# Reshaping a nanobody against RsoA

Our target is the Sigma-O factor regulatory protein RsoA, from Bacillaceae.

Target sequence: MCDCLRKEKKFNEVVNDFEPKIKKVLINTPFQEREDLEQELKMKIYQKIETLDEIEAPGFVEFLHELT

Starting nanobody, numbered sequentially along its chain: QVQLVESGGGLAKPGGSLRLSCVATGTISSLAFAGWYRQAPGKDRELVAEIYSPSLTIYADSVKGRFTISRDDAKNAVYLQMSDLKSEDTAVYYCNIDELPVVGGRVDEYSYWGQGTRVTVSS

Predicted structure:
Amino acid sequence: MCDCLRKEKKFNEVVNDFEPKIKKVLINTPFQEREDLEQELKMKIYQKIETLDEIEAPGFVEFLHELT
Amino acid sequence: QVQLVESGGGLAKPGGSLRLSCVATGTISSLAFAGWYRQAPGKDRELVAEIYSPSLTIYADSVKGRFTISRDDAKNAVYLQMSDLKSEDTAVYYCNIDELPVVGGRVDEYSYWGQGTRVTVSS
Repeated sequence: MCDCLRKEKKFNEVVNDFEPKIKKVLINTPFQEREDLEQELKMKIYQKIETLDEIEAPGFVEFLHELT
Repeated sequence: QVQLVESGGGLAKPGGSLRLSCVATGTISSLAFAGWYRQAPGKDRELVAEIYSPSLTIYADSVKGRFTISRDDAKNAVYLQMSDLKSEDTAVYYCNIDELPVVGGRVDEYSYWGQGTRVTVSS
């Protein structure tokens, strides 16, 4: 399984675990703003998971620079 | 305003066990990540364990299989069960909580640290 699919799987598992908490946060937000706020929450979760992969694989960041 | 209070440190013999607790005072949003870090004399602070969700916990290689992180959201508490302690585990242990609160319709990020609890492992 490639690293991109592994990261996506981990992200989905974490988001699923947080779904009740995300819903609780969104219920206190105006309806029209909920979609944007949900995307921002998910982006913050993704950023945490991406930082974890950098810690576990110190050379990974250098490798990404070469691919992009 | 949020303060983290660590407890459970102390003196242990090699092979012994300790359980660290970290309790947050005040209100923490439902979206938070928690971890334990440690700093030995003359060394940089290093990650020991982090818990993002029940599906994702991370351990430093040096503690894997010996330490277990857990959390109790109802009590705003984070725990570190330490088993098979070694002299290399001697350090001040710090609790960390990274919170993602919603302020003014936006997601902020706040990071809280405790004052530390000392763990000494010696024969």

Every structure and binding effect here is a model's prediction, presumably a reasonable guess but never a measurement.

## CDR1 and CDR2

We begin with A32->N in the binder's CDR1. We cannot say what the alanine touches, because the starting design has no reliable placement on the target. According to the prediction, this mutant binds about as well as the start, which remains our incumbent, the best design so far. Its placement is just as uncertain.

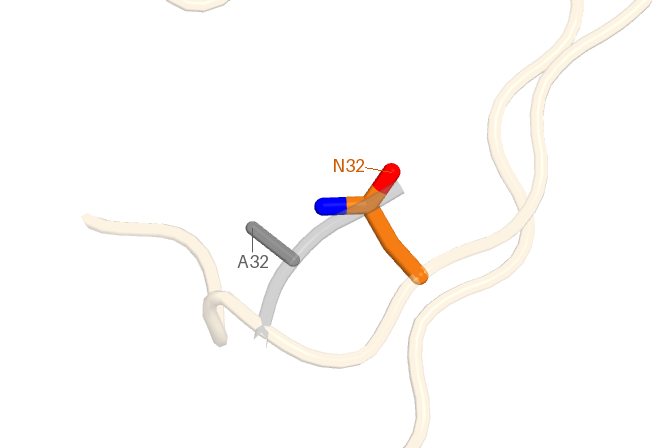
Close-up of A32->N, with the old side chain gray and the new one orange; target residues, blue in these views, are too distant to appear here. The close-ups each come from a single predicted structure, whose polar contacts are dashed; a bond that most other predictions lack is treated as absent in the text.

Next comes L31->F + Y52->I, in CDR1 and CDR2, again with no dependable contacts beforehand. Owing to this pair, the modelled complex strengthens, and we carry both forward. Binder F31 now sits against target F18, K21, I22, V25 and L41, while binder I52 meets target K48 and L52. Both seem to find greasy surface, lysine stems included, though we cannot divide the credit.

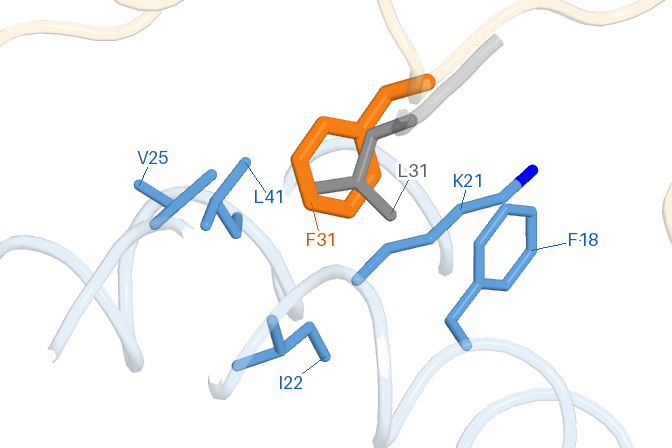
L31->F, shown with target F18, K21, I22, V25 and L41.

Now take F33->H in CDR1, where the phenylalanine rests against target F18, I45 and K48. The predicted verdict is affinity-reducing, so the incumbent stays. The model can no longer place the binder with confidence. Histidine is smaller and more polar, and probably a poor substitute on this oily patch.

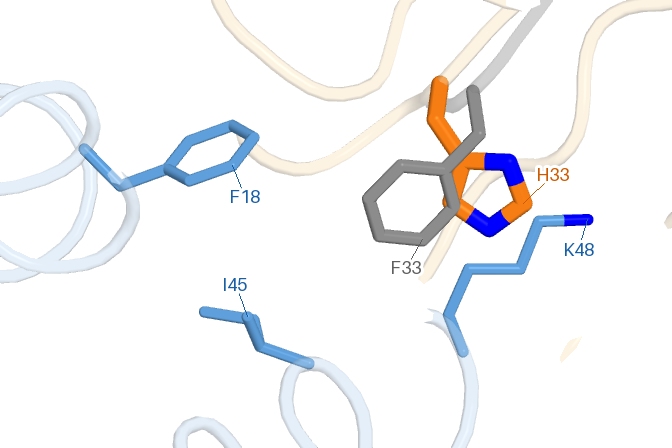
F33->H, shown with target F18, I45 and K48.

With T57->I, we change a CDR2 residue that has no consistent contact with the target. Predicted binding is better than the incumbent's, and we keep the change. The isoleucine makes no lasting contact either. Elsewhere, binder A32 and E50 come against target F18 and K48 respectively, binder F31 leaves target F18, and a backbone hydrogen bond to target K21 passes from binder S30 to F31. The effect looks indirect, and the contacts do not explain it.

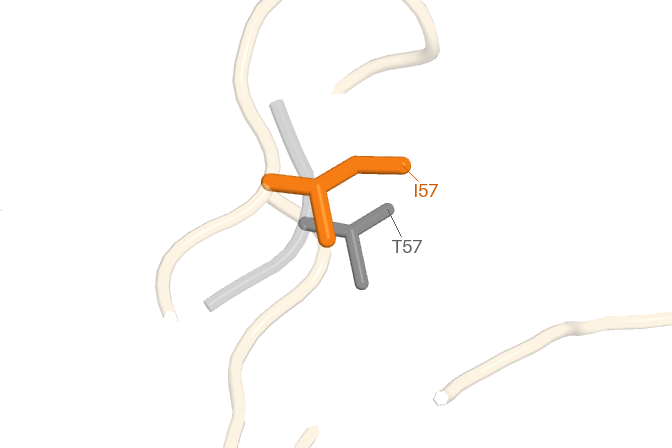
Close-up of T57->I, with no target residue near enough to draw.

Staying in CDR2, consider S53->N + Y59->T. The serine nestles against target V14, D17 and F18 and hydrogen-bonds to D17; the tyrosine has no regular partner. Per the model, the pair probably impairs recognition severely, and we drop it. The binder's placement becomes uncertain again. Asparagine may crowd the serine's site, but the change at 59 could also matter.

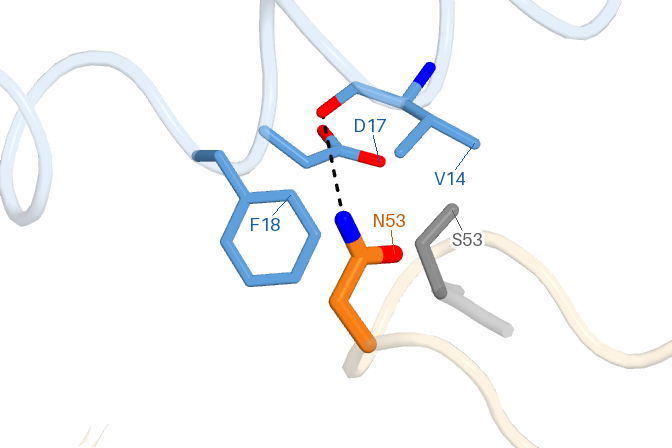
S53->N, shown with target V14, D17 and F18.

## Positions 31, 32, 53 and 101

We return to A32->N, now that the alanine lies against target F18. Carrying it, the binder is expected to attach about as firmly, so the incumbent holds. The asparagine only grazes target F18, while binder F31 regains that contact and binder S30 takes back the hydrogen bond to target K21. These exchanges may roughly cancel.

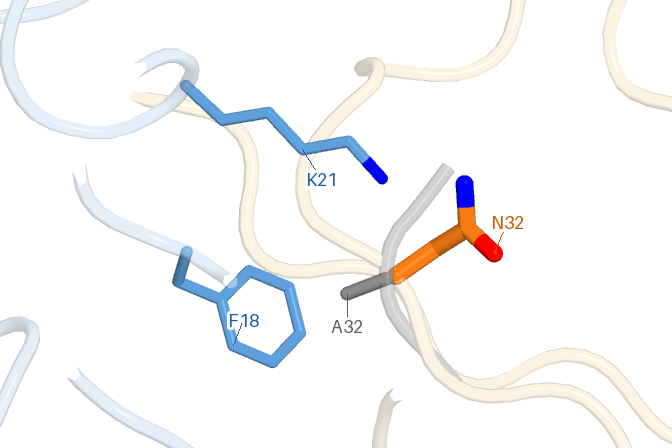
A32->N, shown with target F18 and K21.

The next mutant is F31->V + A32->N + P101->A. Binder F31 hydrogen-bonds through its backbone to target K21, binder A32 touches target F18, and P101, in CDR3, has no persistent contact. According to the prediction, this mutant binds better, and all three changes go forward.

Binder V31 fits among target F18, K21, I22, V25 and I45, whereas N32 merely brushes the target and A101 stays clear. Binder S30 hydrogen-bonds to the backbone of target K21, and binder L100 reaches target L41. A compact valine may let CDR1 seat better. The asparagine was neutral alone, but we cannot separate the valine's contribution from the alanine's or from their combination.

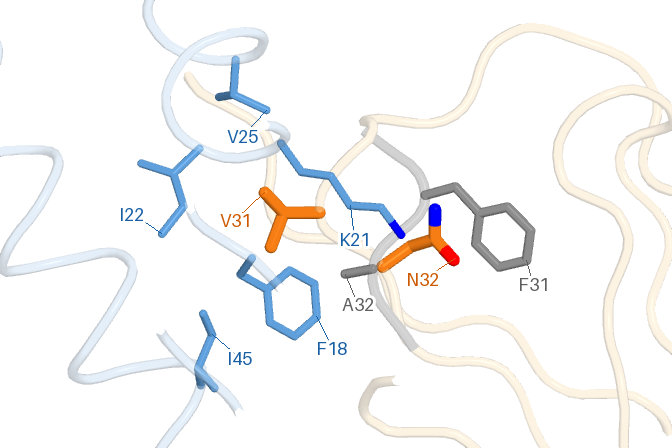
F31->V + A32->N, with the old binder laid onto the new pose beside target F18, K21, I22, V25 and I45.

What about S53->T? The serine hydrogen-bonds to target D17 and lies against both D17 and F18. Owing to this change, the predicted complex weakens, and we keep serine. Threonine preserves those contacts, but binder I52 loses target I49 and binder P54 loses target D17. The extra methyl group probably nudges the surrounding loop out of position.

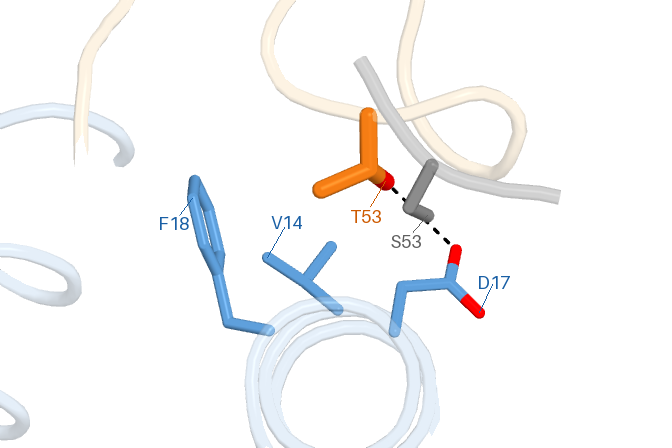
S53->T, shown with target V14, D17 and F18.

## CDR1 and CDR3

Now V31->D replaces the valine lodged among target F18, K21, I22, V25 and I45. The computed call is affinity-reducing, and valine stays. Aspartate gains a hydrogen bond to the backbone of target I22 but loses target I45. Binder S30 also loses its hydrogen bond to target K21, and framework residue D73 its salt bridge to that lysine. Putting a charge in a largely hydrophobic site probably costs more than the new bond repays.

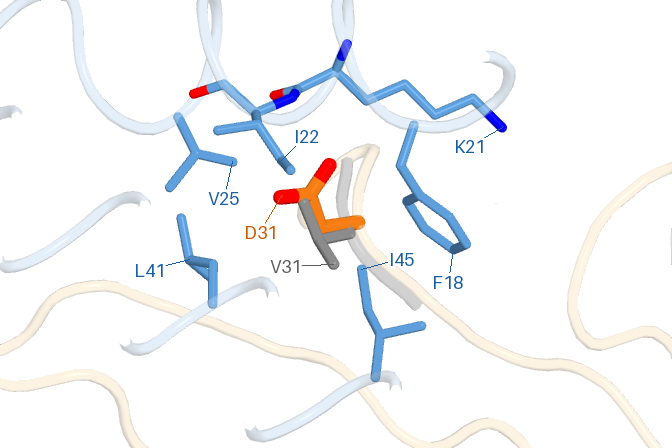
V31->D, shown with target F18, K21, I22, V25, L41 and I45.

In V31->L + D98->G, we change that same valine along with a CDR3 aspartate that forms a salt bridge to target K48. Modelled binding falls below the incumbent's, so neither is kept. Leucine retains the valine's partners and adds target L41, yet binder S30 and D73 again lose their polar links to target K21. Glycine gives up the salt bridge to target K48. Either a displaced CDR1 or the missing charge could be responsible.

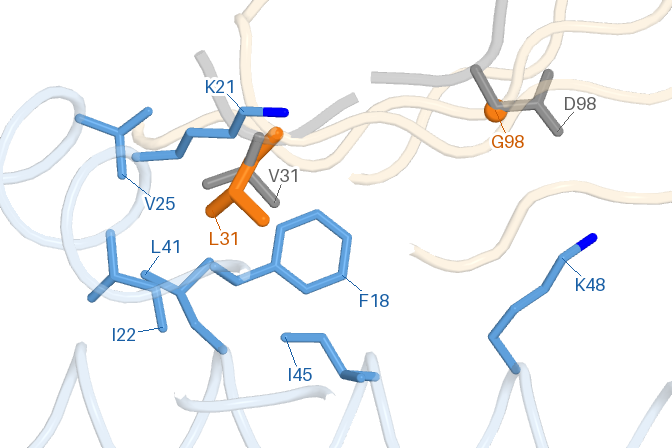
V31->L + D98->G, shown with target F18, K21, I22, V25, L41, I45 and K48.

Further along CDR3 we have L100->F + V102->A. The leucine leans on target L41 and K44, and the valine on target V25. Per the model, these changes probably impair recognition, and we set them aside. Binder F100 holds only target K44, binder A102 shifts to target L37, and binder S30 and V31 come away from target K21. The disturbance seems to spread into CDR1, though this mutant cannot tell us which change causes it.

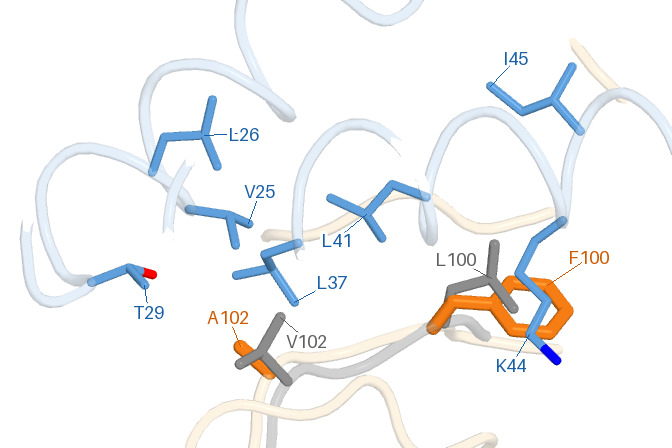
L100->F + V102->A, shown with target V25, L26, T29, L37, L41, K44 and I45.

## Across the three loops

Back in CDR2, we try I52->T + S53->T. The isoleucine contacts target K48, I49 and L52, and the serine engages target D17 and F18. Carrying both threonines, the binder is predicted to attach less firmly, and the incumbent stands. Binder T53 keeps the serine's contacts, but T52 exchanges the isoleucine's partners for target F18. Losing that hydrophobic contact plausibly hurts, although S53->T was already unfavorable alone.

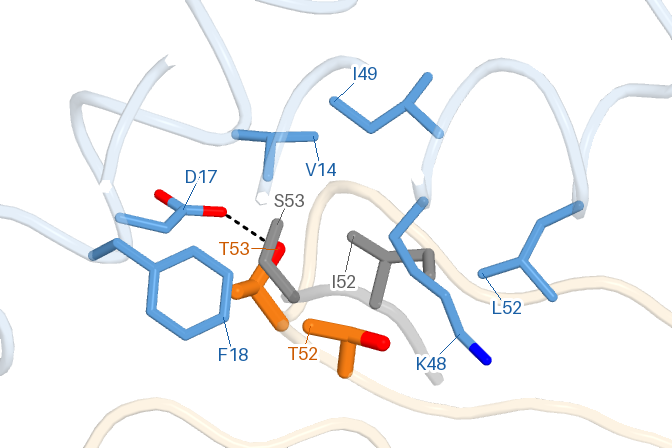
I52->T + S53->T, shown with target V14, D17, F18, K48, I49 and L52.

F33->S + S55->Y + D98->Q involves every CDR. Binder F33 lies against target F18, I45 and K48, and binder D98 pairs with target K48. Binder S55 touches target E13, makes backbone hydrogen bonds to target K10 and D17, and has a further bond to D17. According to the prediction, this mutant binds far worse, and we discard it.

Binder S33 just skims target K48. Binder Y55 touches target E13 and D17 without the hydrogen bonds, and binder S53 loses its bond to D17 too. Binder Q98 reduces the salt bridge to a hydrogen bond. Hydrophobic and polar anchors weaken together, which probably explains the size of the drop.

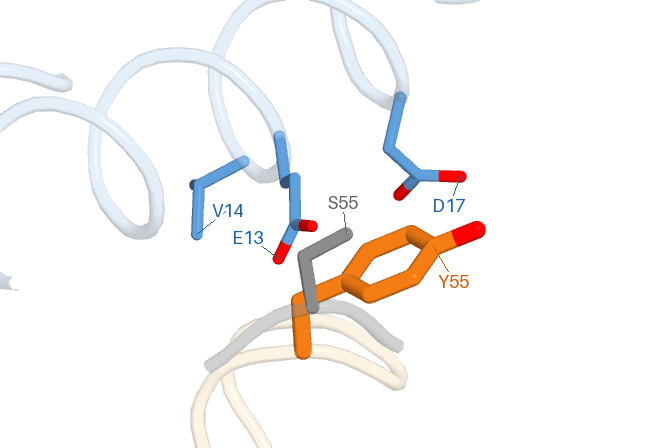
S55->Y, shown with target E13, V14 and D17.

We revisit F33->H on the current incumbent, where the ring still meets target F18, I45 and K48. Owing to this change, the computed complex weakens, so phenylalanine stays. Histidine retains only target K48, while binder V31, E50 and I52 lose target I45, L52 and I49 respectively. The phenyl ring appears to steady its neighbors as well as cover hydrophobic surface.

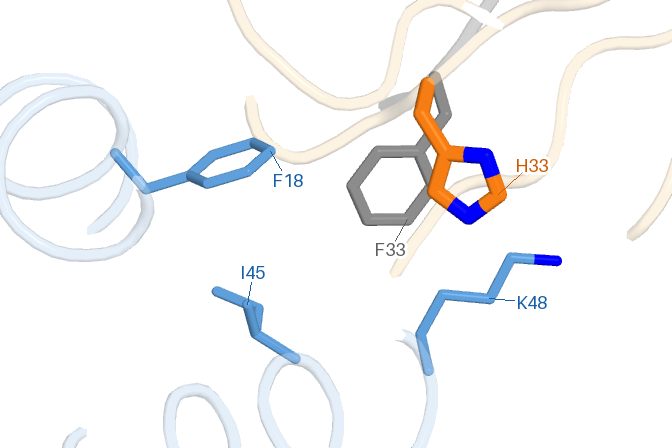
F33->H, shown with target F18, I45 and K48.

Here is L100->F by itself, replacing the leucine that contacts target L41 and K44. The model labels it affinity-reducing, and leucine stays. Phenylalanine keeps target K44 but loses L41, with no other contact changes. Shape seems to matter: a flat ring apparently cannot settle where the branched chain does.

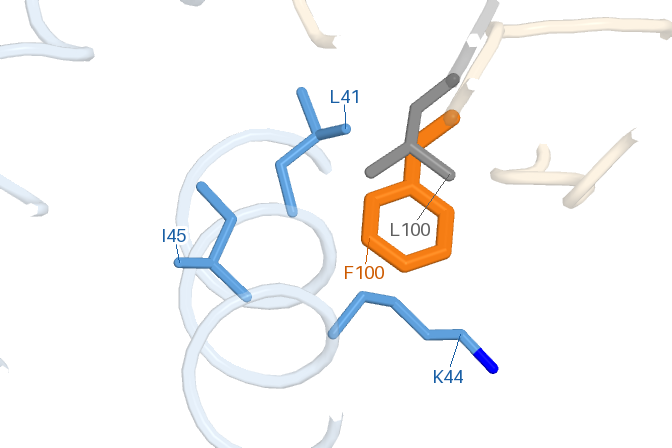
L100->F, shown with target L41, K44 and I45.

Consider S29->G + S53->R. Binder S29, in CDR1, lightly touches target V25, while binder S53 sits against target D17 and F18, hydrogen-bonded to the aspartate. Predicted binding is far below the incumbent's, and neither change survives. Glycine makes no stable contact. Arginine lies along target F18 and K21, bringing positive charges together, and binder residues 53 to 55 lose links to target D17. Bulk and repulsion are likely culprits, though the glycine is never tested alone.

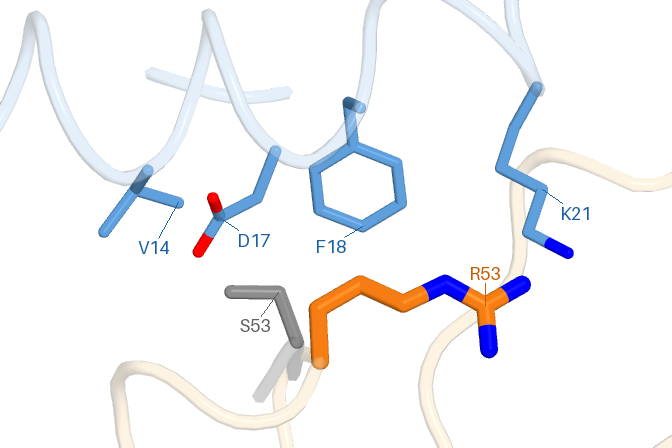
S29->G + S53->R's change at position 53, shown with target V14, D17, F18 and K21.

## The whole interface

Our best design differs from the start by L31->V + A32->N + Y52->I + T57->I + P101->A. It is predicted to bind far better, with a confidently modelled interface.

Final sequence: QVQLVESGGGLAKPGGSLRLSCVATGTISSVNFAGWYRQAPGKDRELVAEIISPSLIIYADSVKGRFTISRDDAKNAVYLQMSDLKSEDTAVYYCNIDELAVVGGRVDEYSYWGQGTRVTVSS

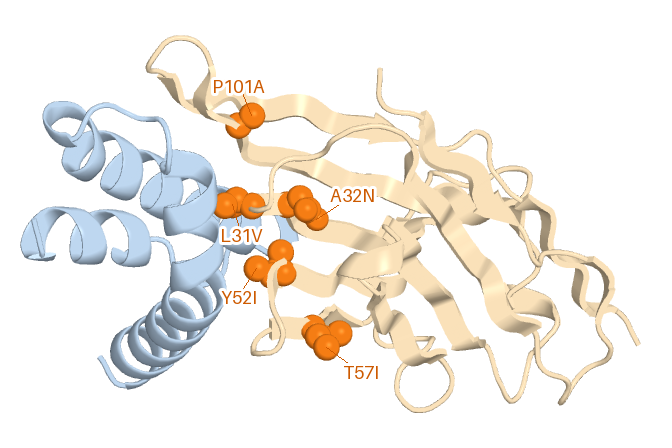
The final complex, with the target pale blue, the binder pale orange and side chains that differ from the start as orange spheres.

So what does RsoA want? The predictions favor well-fitted hydrophobic side chains against its helices: a compact valine at binder position 31 among target F18, I22, V25 and I45, phenylalanine at 33 over target F18 and I45, isoleucine at 52 by target I49 and L52, and leucine at 100 against target L41.

Around these, they favor small serines at binder positions 53 and 55, bonding to target D17, and another at 30, bonding to the backbone of target K21. Acidic residues complement the target's lysines: binder E50 and D98 pair with K48, binder D73 with K21, and binder E109 with K44, although none is tested alone. Binder position 32 accepts alanine or asparagine, while 57 and 101 make no steady contact.

The predictions argue against a negative charge at binder position 31, polar replacements at 33, phenylalanine at 100, and anything larger than serine at 53, where even an added methyl group is unfavorable.